# A nanobody against a bacterial DUF4440 protein

A glutamine stands on a helix of this bacterial DUF4440 domain-containing protein, its polar side chain set among a phenylalanine, alanines, a valine and a leucine. That helix and the neighbouring loops form the site for a nanobody. All structures and outcomes here are computed rather than measured, with each substitution's effect inferred from how favorably a model rates the predicted interface.

Target sequence: MTPATIPQGFRDTNRIFEEEVVGKGDFAALARVYTNDATILPPGAGMITGLAPIQEFWKQAAVALGVKSLLLHSLSVEVLGDTAYEIGRAEIVTAGDPMNVKYVVVWKHDGASWKWHVDIWNAAS

Starting nanobody: QVQLVESGGGLVQAGGSLRLSCAASGSTISGASMGWYRQAPGKQRELVAAIVLKGMTRYADSVKGRFTLSRDNAKNTVYLQMNSLKPEDTAVYYCNVYRKEEYWGQGTQVTVSS

Computed backbone of the complex, before any changes:
């Protein structure tokens, strides 16, 4: 599968998550990744809405699972004005076995940047 | 401030079962993430099982289907039920709790004889 043309803002936002949030443990940087009213749908758990609860979720997950690094790979993107959806996968290095997940992210452009508005993921296999 | 006391380890034959307990004091665990790690001699500590917040759980591939993580908020305790134990499960098992800070127990020895 050949990746679709990816807006530059997607790469900028994904790098913040990979490098600042996960790589440096800077969970405040999630404000530049997610919209203020975003929703995440973690596997096996209830939906979480709002930036502050999402920041707490990722902080807790990083510690509890021993996350060391994470790489996002876009597989397809459909841009619809200031909204987009992305199908992708992620490779996650942890204190345990590596994790591979597949995801859908609904993006929104807020006038300044592209951010994650809805984020759902589960095990790749 | 938070103290963790593990119990339930011991010597068991292959195919047997053990239930590890980790009792927390000094703070409630109901809003915390928690898990179990293990370390065998000469190896690095590895994640065995974890619960993130309200129930996102993860198990190491080597223990899936055999181990079950659970918690009892009324007793402020997390459990690891270990079934179908194998000699390669032999390790010191550590309880881990994260609530504003990360806390570790002292460890409990599990030895599985063939």
């Amino acid at each position: 599968m050949t990746p679709a043309t990816i807006p530059q803002g997607f790469r900028d936002t994904n790098r913040i998550f990979e490098e600042e949030v996960v790589g440096k443990g800077d969970f405040a940087a999630l404000a530049r990744v997610y919209t203020n009213d975003a929703t995440i749908l973690p596997p096996g758990a209830g939906m979480i809405t709002g930036l502050a609860p999402i920041q707490e979720f990722w902080k807790q997950a990083a510690v509890a699972l021993g996350v060391k690094s994470l790489l996002l790979h876009s597989l397809s993107v459909e841009v619809l004005g200031d909204t987009a959806y992305e199908i992708g996968r992620a490779e996650i290095v942890t204190a345990g076995d590596p994790m591979n997940v597949k995801y859908v992210v609904v993006w929104k452009h807020d006038g300044a940047s592209w951010k994650w508005h809805v984020d759902i993921w589960n095990a790749a296999s | 401030q938070v103290q963790l006391v593990e119990s339930g380890g011991g010597l068991v034959q292959a195919g047997g079962s053990l239930r590890l307990s980790c009792a927390a004091s000094g703070s409630t665990i109901s809003g915390a993430s928690m898990g179990w790690y293990r370390q065998a001699p000469g190896k690095q500590r590895e994640l065995v099982a974890a619960i993130v917040l309200k129930g996102m759980t993860r198990y190491a591939d080597s223990v899936k289907g055999r181990f079950t993580l659970s918690r009892d908020n009324a007793k402020n305790t997390v459990y690891l039920q270990m079934n179908s134990l194998k000699p390669e499960d032999t390790a010191v098992y550590y309880c881990n709790v994260y609530r504003k800070e990360e806390y570790w127990g002292q460890g409990t020895q599990v030895t599985v004889s063939s």

Numbering runs sequentially along each chain, not by an antibody scheme. Every substitution is in the nanobody, and each round is compared with the parent, the best design up to that point.

## CDR1 and CDR2 at the helix

Round 1. What happens on changing serine 33 to proline and leucine 53 to asparagine? Ser33, in CDR1, hydrogen-bonds to target Gln60 through both backbone and side chain. Leu53, in CDR2, rests against target Phe57 and Gln60.

Prediction: Affinity is lower, and the model cannot place the variant reliably. Proline lacks both a hydroxyl and a backbone NH, while asparagine offers less nonpolar surface, so either could be responsible. The parent stays.

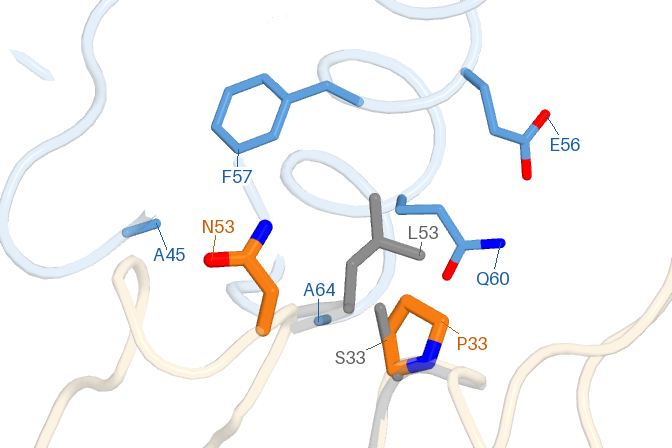
Serine 33 to proline and leucine 53 to asparagine, overlaid on the parent's pose near target Phe57 and Gln60, with old side chains gray, new ones orange and target residues blue. Throughout, dashed lines are the polar contacts of just the one model drawn; the description keeps to bonds found in a majority of the models.

Round 2. How does CDR2 respond to methionine 56 to phenylalanine and arginine 58 to tyrosine? Met56 touches target Pro43 and Phe57. Arg58 lies against target Leu65 and Met99 and hydrogen-bonds to the Asp97 backbone.

Prediction: Binding improves greatly, and both substitutions are carried forward. Phe56 touches Pro43 and Leu65, and Tyr58 keeps the arginine's contacts. Framework Tyr37 trades a hydrogen bond to the target's Ala64 backbone for contact with Ala95. Rigid rings probably suit this nonpolar patch better than flexible chains, though their separate shares are unknown.

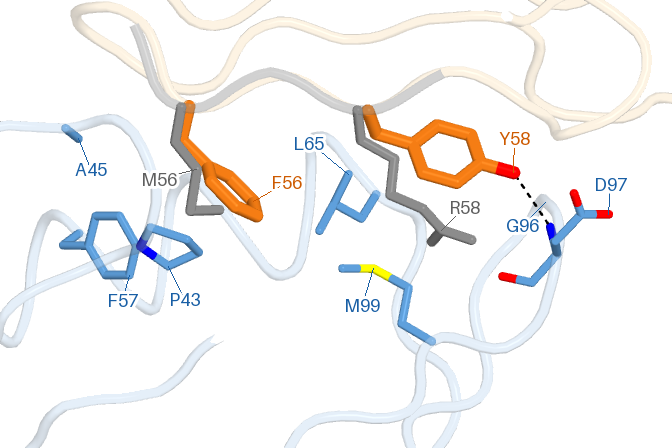
Methionine 56 to phenylalanine and arginine 58 to tyrosine, with target Pro43, Phe57, Leu65, Asp97 and Met99.

Round 3. What about serine 33 to glutamine with tyrosine 98 to lysine? Ser33 hydrogen-bonds to target Gln60, and Tyr98, in CDR3, leans on Gln60 and Val63.

Prediction: The pair impairs binding severely and is dropped. No dependable pose emerges. Glutamine may be too long for serine's place, and lysine would put a charge near target Lys59 where a ring had been.

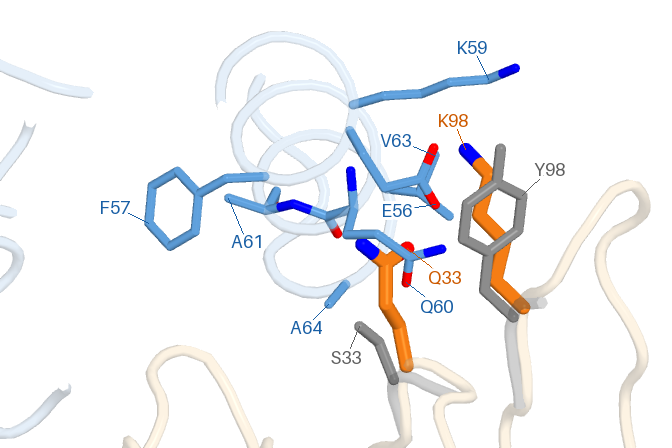
Serine 33 to glutamine and tyrosine 98 to lysine, overlaid on the parent's pose near target Lys59, Gln60 and Val63.

## Around Gln60 and Val63

Round 4. What follows from valine 52 to isoleucine and glutamate 102 to arginine? Val52, in CDR2, meets target Phe57, Gln60 and Ala61. Glu102, in CDR3, touches target Val63.

Prediction: Affinity falls, so the parent stands. Ile52 additionally reaches Ala64 and Leu65, and Arg102 adds a hydrogen bond to the Val63 backbone, while nanobody Tyr37 loses Ala95. These mostly added contacts do not explain the decline.

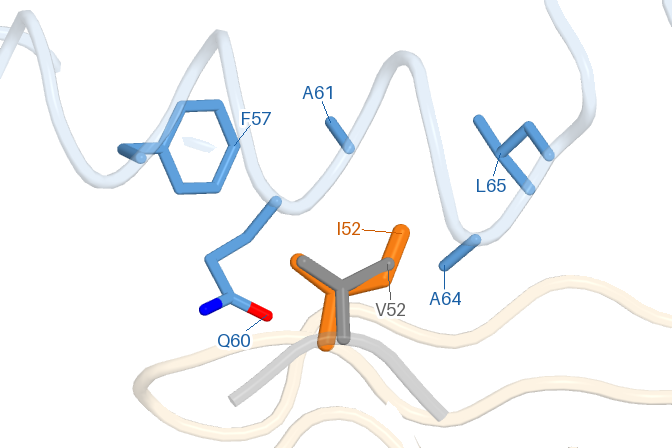
Valine 52 to isoleucine, with target Phe57, Gln60, Ala61, Ala64 and Leu65.

Round 5. And serine 33 to isoleucine with tyrosine 98 to leucine? Both parent residues meet target Gln60, the serine through a hydrogen bond, and the tyrosine also touches Val63.

Prediction: Affinity is much lower, and neither substitution is kept. The binding geometry is again uncertain. Isoleucine cannot supply serine's hydrogen bond and leucine lacks tyrosine's flat face, so both are plausible causes.

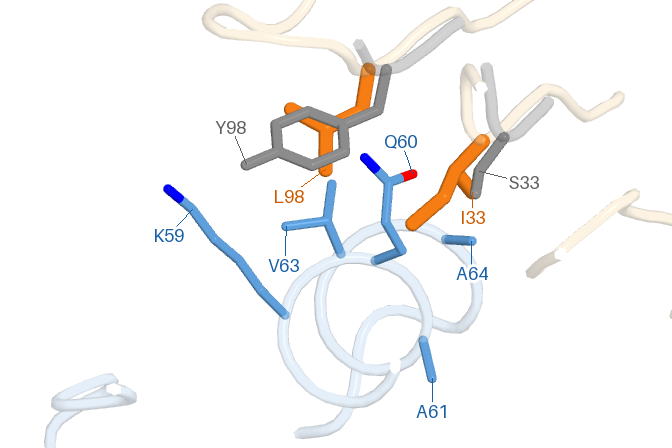
Serine 33 to isoleucine and tyrosine 98 to leucine, overlaid on the parent's pose near target Gln60 and Val63.

Round 6. What does alanine 32 to leucine do? This CDR1 alanine only grazes target Gln60.

Prediction: It impairs binding sharply and is discarded. Leu32 still hardly reaches Gln60, but nanobody Ser33 now presses against that residue, and Tyr98 exchanges it for Lys59. The added bulk may disturb how the loops sit around the glutamine.

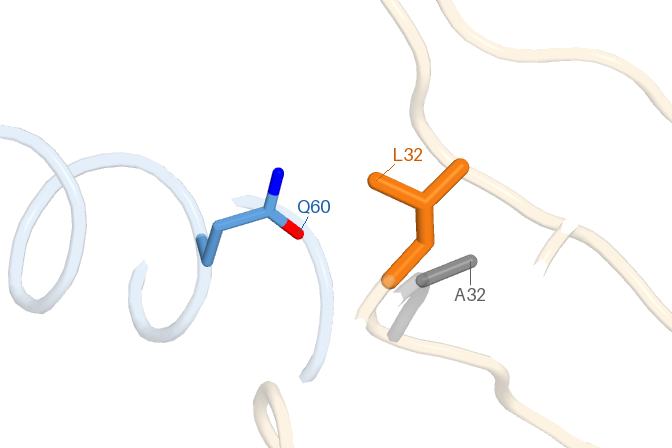
Alanine 32 to leucine, with target Gln60.

Round 7. How does glutamate 102 to valine fare? The glutamate lies against target Val63.

Prediction: Binding weakens, and Glu102 stays. Val102 makes only marginal contact with Val63, perhaps because it is too short. Reach is unlikely to be the whole story, since the long arginine in round 4 also belongs to a design with lower predicted affinity.

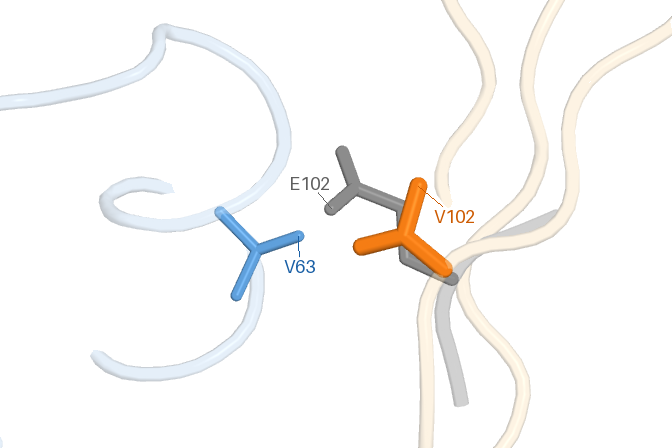
Glutamate 102 to valine, with target Val63.

## CDR2 and the surface near Phe57

Round 8. What comes of glycine 55 to tyrosine? With no side chain, this CDR2 residue just brushes target Gly44.

Prediction: Affinity is higher, and Tyr55 joins the parent. Its ring settles against target Ile48 and Phe57, probably covering nonpolar surface that glycine leaves open. Nanobody Leu53 gives up Phe57 and Phe56 gives up Pro43, while Val52 gains Ala64.

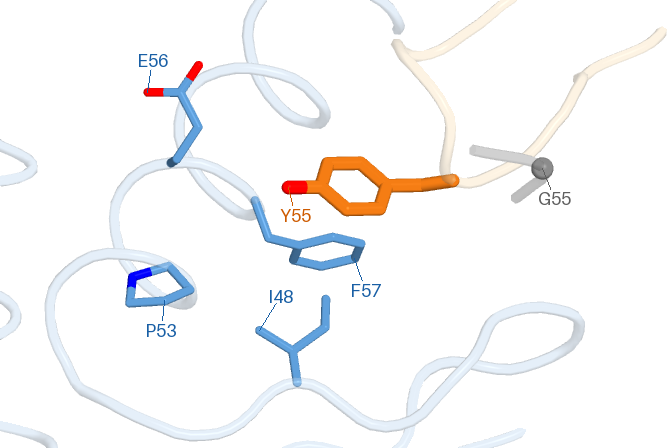
Glycine 55 to tyrosine, with target Ile48, Pro53, Glu56 and Phe57.

Round 9. What about tyrosine 55 to serine? The tyrosine spans target Ile48 and Phe57.

Prediction: This impairs binding, so the tyrosine remains. Ser55 merely skims Gly44, Ala45 and Phe57, and nanobody Phe56 slips from Phe57 toward Pro43. A small hydroxyl-bearing residue apparently cannot replace the ring.

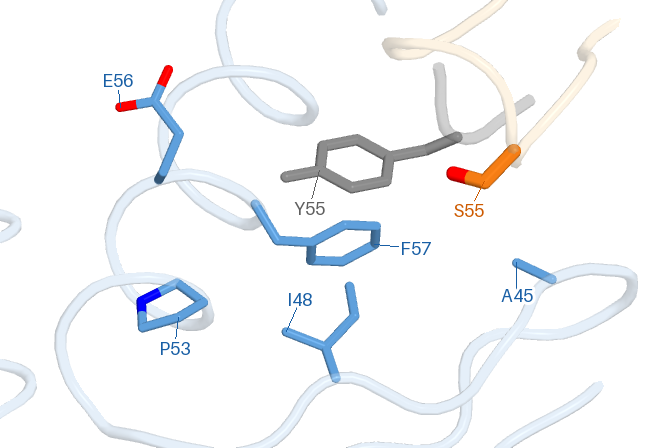
Tyrosine 55 to serine, with target Ala45, Ile48 and Phe57.

Round 10. What is the effect of valine 52 to isoleucine with tyrosine 98 to phenylalanine? Val52 now touches target Gln60, Ala61 and Ala64, and Tyr98 touches Lys59, Gln60 and Val63.

Prediction: Affinity drops, leaving the parent in place. Phe98 keeps the tyrosine's contacts, and Ile52 adds Leu65. Both designs carrying Ile52 have lower predicted affinity, which hints at crowding against the helix, but neither tests it alone.

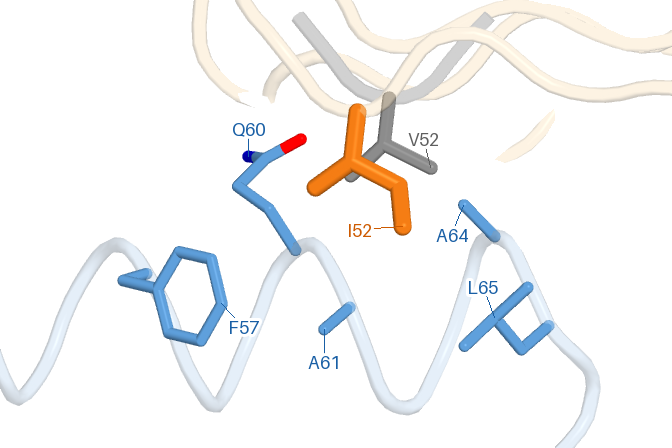
Valine 52 to isoleucine, with target Gln60, Ala61, Ala64 and Leu65.

Round 11. How do leucine 53 to histidine and tyrosine 55 to methionine work together? Leu53 rests on target Gln60, and Tyr55 on Ile48 and Phe57.

Prediction: Binding is far weaker, and both are set aside. His53 scarcely meets Gln60, and Met55 keeps Phe57 but misses Ile48. Thinner packing at both positions probably contributes.

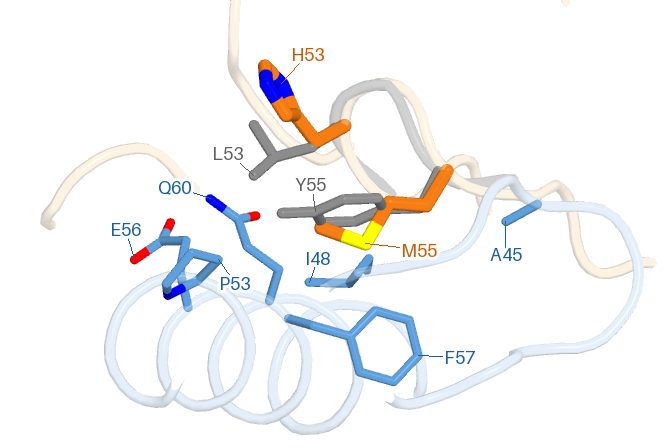
Leucine 53 to histidine and tyrosine 55 to methionine, with target Ile48, Phe57 and Gln60.

Round 12. What about phenylalanine 56 to tyrosine and glutamate 102 to tyrosine? Phe56 lies against target Phe57 and Leu65, and Glu102 against Val63.

Prediction: A large loss of affinity rules the pair out. Tyr56 leaves both partners for Pro43. Tyr102 keeps Val63 and hydrogen-bonds to its backbone, while nanobody Tyr98 loses Gln60. A hydroxyl at position 56 may fit poorly in nonpolar surroundings, although either substitution could be at fault.

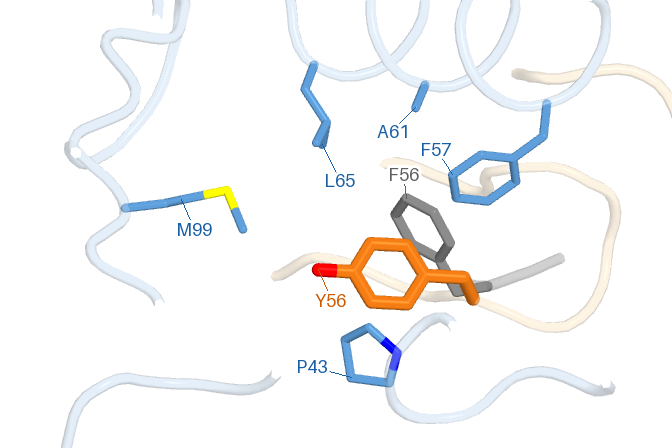
Phenylalanine 56 to tyrosine, with target Pro43, Phe57 and Leu65.

Round 13. How does tyrosine 55 to valine compare? The parent's ring covers target Ile48 and Phe57.

Prediction: Valine impairs binding and is not kept. It touches both residues and adds Pro42 and Ala45, while nanobody Val52 loses Ala64 and Tyr98 loses Lys59. A broad ring may hold the loop in a better position than a short branched side chain does, even with fewer neighbours.

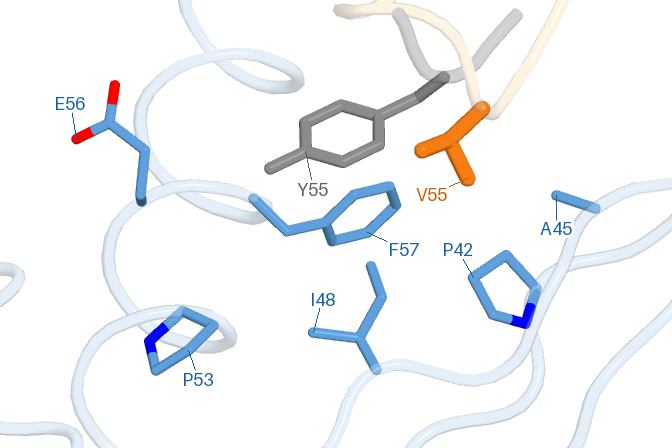
Tyrosine 55 to valine, with target Pro42, Ala45, Ile48 and Phe57.

## The polar side of the helix and its surroundings

Round 14. What does leucine 53 to arginine bring? The leucine's contact is with target Gln60.

Prediction: Binding improves, and Arg53 is carried forward. It keeps Gln60 and forms a salt bridge with target Glu56, and nanobody Tyr55 now touches Gln60 too. Arginine probably fits because its long stem packs like leucine while its charged tip reaches the glutamate.

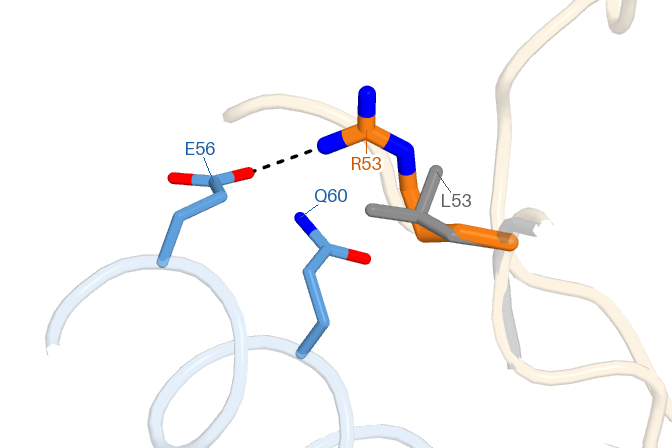
Leucine 53 to arginine, with target Glu56 and Gln60.

Round 15. What does tyrosine 98 to phenylalanine do alone? Tyr98 lies across target Lys59, Gln60 and Val63.

Prediction: Affinity is essentially unchanged, and the parent keeps Tyr98. Phe98 makes the same contacts, so the hydroxyl seems dispensable. This points toward Ile52 as the cause of the decline in round 10, although the parent differs.

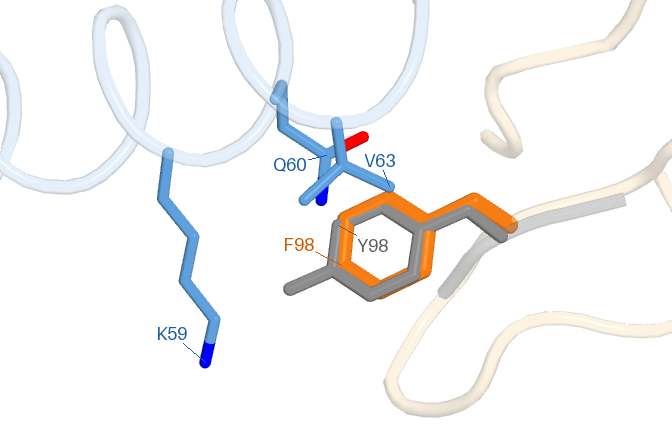
Tyrosine 98 to phenylalanine, with target Lys59, Gln60 and Val63.

Round 16. What if lysine 54 to glutamine accompanies tyrosine 98 to phenylalanine? Lys54, in CDR2, has no lasting contact with the target, while Tyr98 touches Lys59, Gln60 and Val63.

Prediction: Binding stays about level, so the parent is retained. Gln54 also stays clear of the target, and Phe98 keeps the ring's contacts. The charge at position 54 appears to matter little.

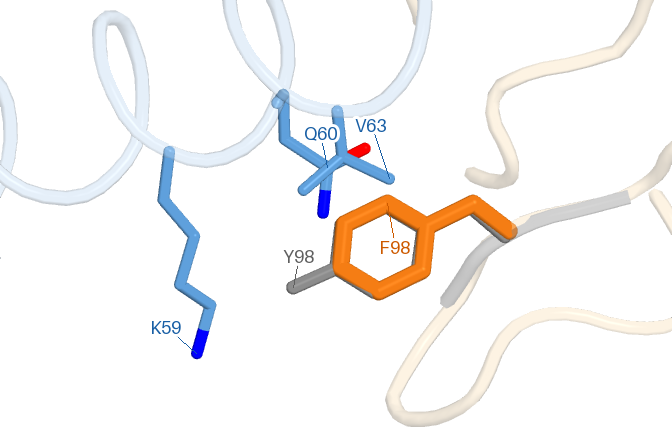
Tyrosine 98 to phenylalanine, with target Lys59, Gln60 and Val63.

Round 17. What follows from serine 33 to aspartate? The serine hydrogen-bonds to target Gln60.

Prediction: Affinity falls steeply, and Ser33 stays. As with every replacement here, the model finds no reliable pose, and this time the substitution acts alone. The position probably needs a small, neutral hydrogen-bonding side chain.

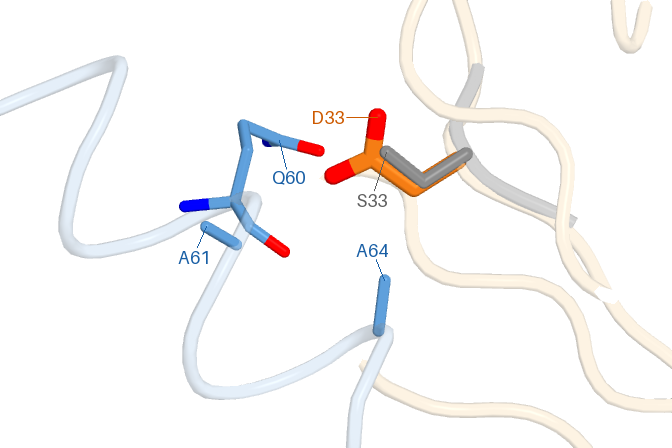
Serine 33 to aspartate, overlaid on the parent's pose near target Gln60, Ala61 and Ala64.

Round 18. How do arginine 53 to leucine and phenylalanine 56 to isoleucine fare? Arg53 pairs with target Glu56 and rests on Gln60. Phe56 touches target Phe57, Ala61 and Leu65.

Prediction: Together they impair binding heavily and are dropped. Leu53 keeps Gln60 but has no salt bridge, and Ile56 retains only Phe57. Undoing round 14 presumably explains part of the loss, and reduced packing at position 56 may add to it.

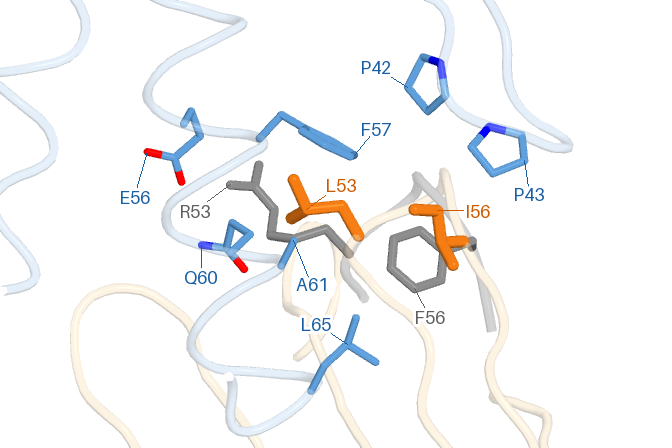
Arginine 53 to leucine and phenylalanine 56 to isoleucine, with target Glu56, Phe57, Gln60, Ala61 and Leu65.

Round 19. What about serine 30 to alanine? This CDR1 serine makes no consistent contact with the target.

Prediction: Affinity holds steady, and the parent stands. Ala30 does not engage the target either, which probably explains the indifference.

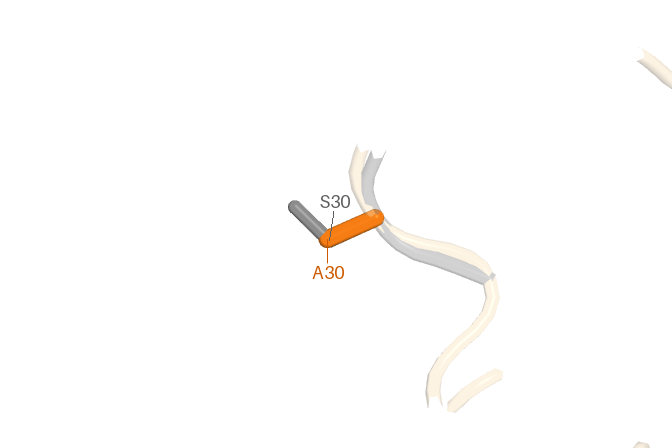
Serine 30 to alanine, with no target residue near enough to be drawn.

## What the target wants

The best design comes from round 14 and carries Arg53, Tyr55, Phe56 and Tyr58, all in CDR2. Its interface is modelled with confidence, and its predicted affinity is far higher than at the start.

Final nanobody: QVQLVESGGGLVQAGGSLRLSCAASGSTISGASMGWYRQAPGKQRELVAAIVRKYFTYYADSVKGRFTLSRDNAKNTVYLQMNSLKPEDTAVYYCNVYRKEEYWGQGTQVTVSS

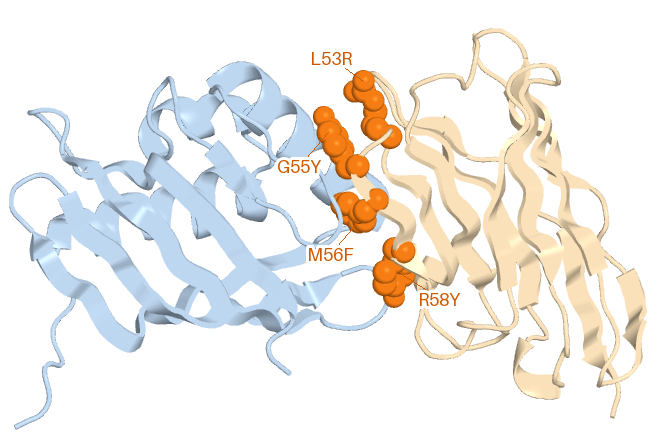
The whole final complex, with the target pale blue, the nanobody pale orange and side chains that differ from the start as orange spheres.

The predictions favor a binder that surrounds target Gln60. Ser33 and the Arg99 backbone hydrogen-bond to it, while Val52, Arg53 and a ring at position 98, either tyrosine or phenylalanine, lie against it. Arg53 also supplies a positive charge for target Glu56.

On the nonpolar side, the predictions favor aromatics: Tyr55 over target Ile48 and Phe57, and Phe56 with Tyr58 around target Leu65, the tyrosine also bonding to the Asp97 backbone. Framework Tyr37, Leu47 and Asp61, never varied, meet the target loop at Ala95 and Asp97.

The predictions argue against replacing Ser33, adding bulk at position 32, giving up the ring at 55 or putting valine at 102. Less certainly, since the substitutions come in pairs, they disfavor isoleucine at 52, tyrosine or isoleucine at 56, and lysine or leucine at 98. Positions 30 and 54 tolerate the modest changes tried. Added contacts alone do not guarantee higher predicted affinity.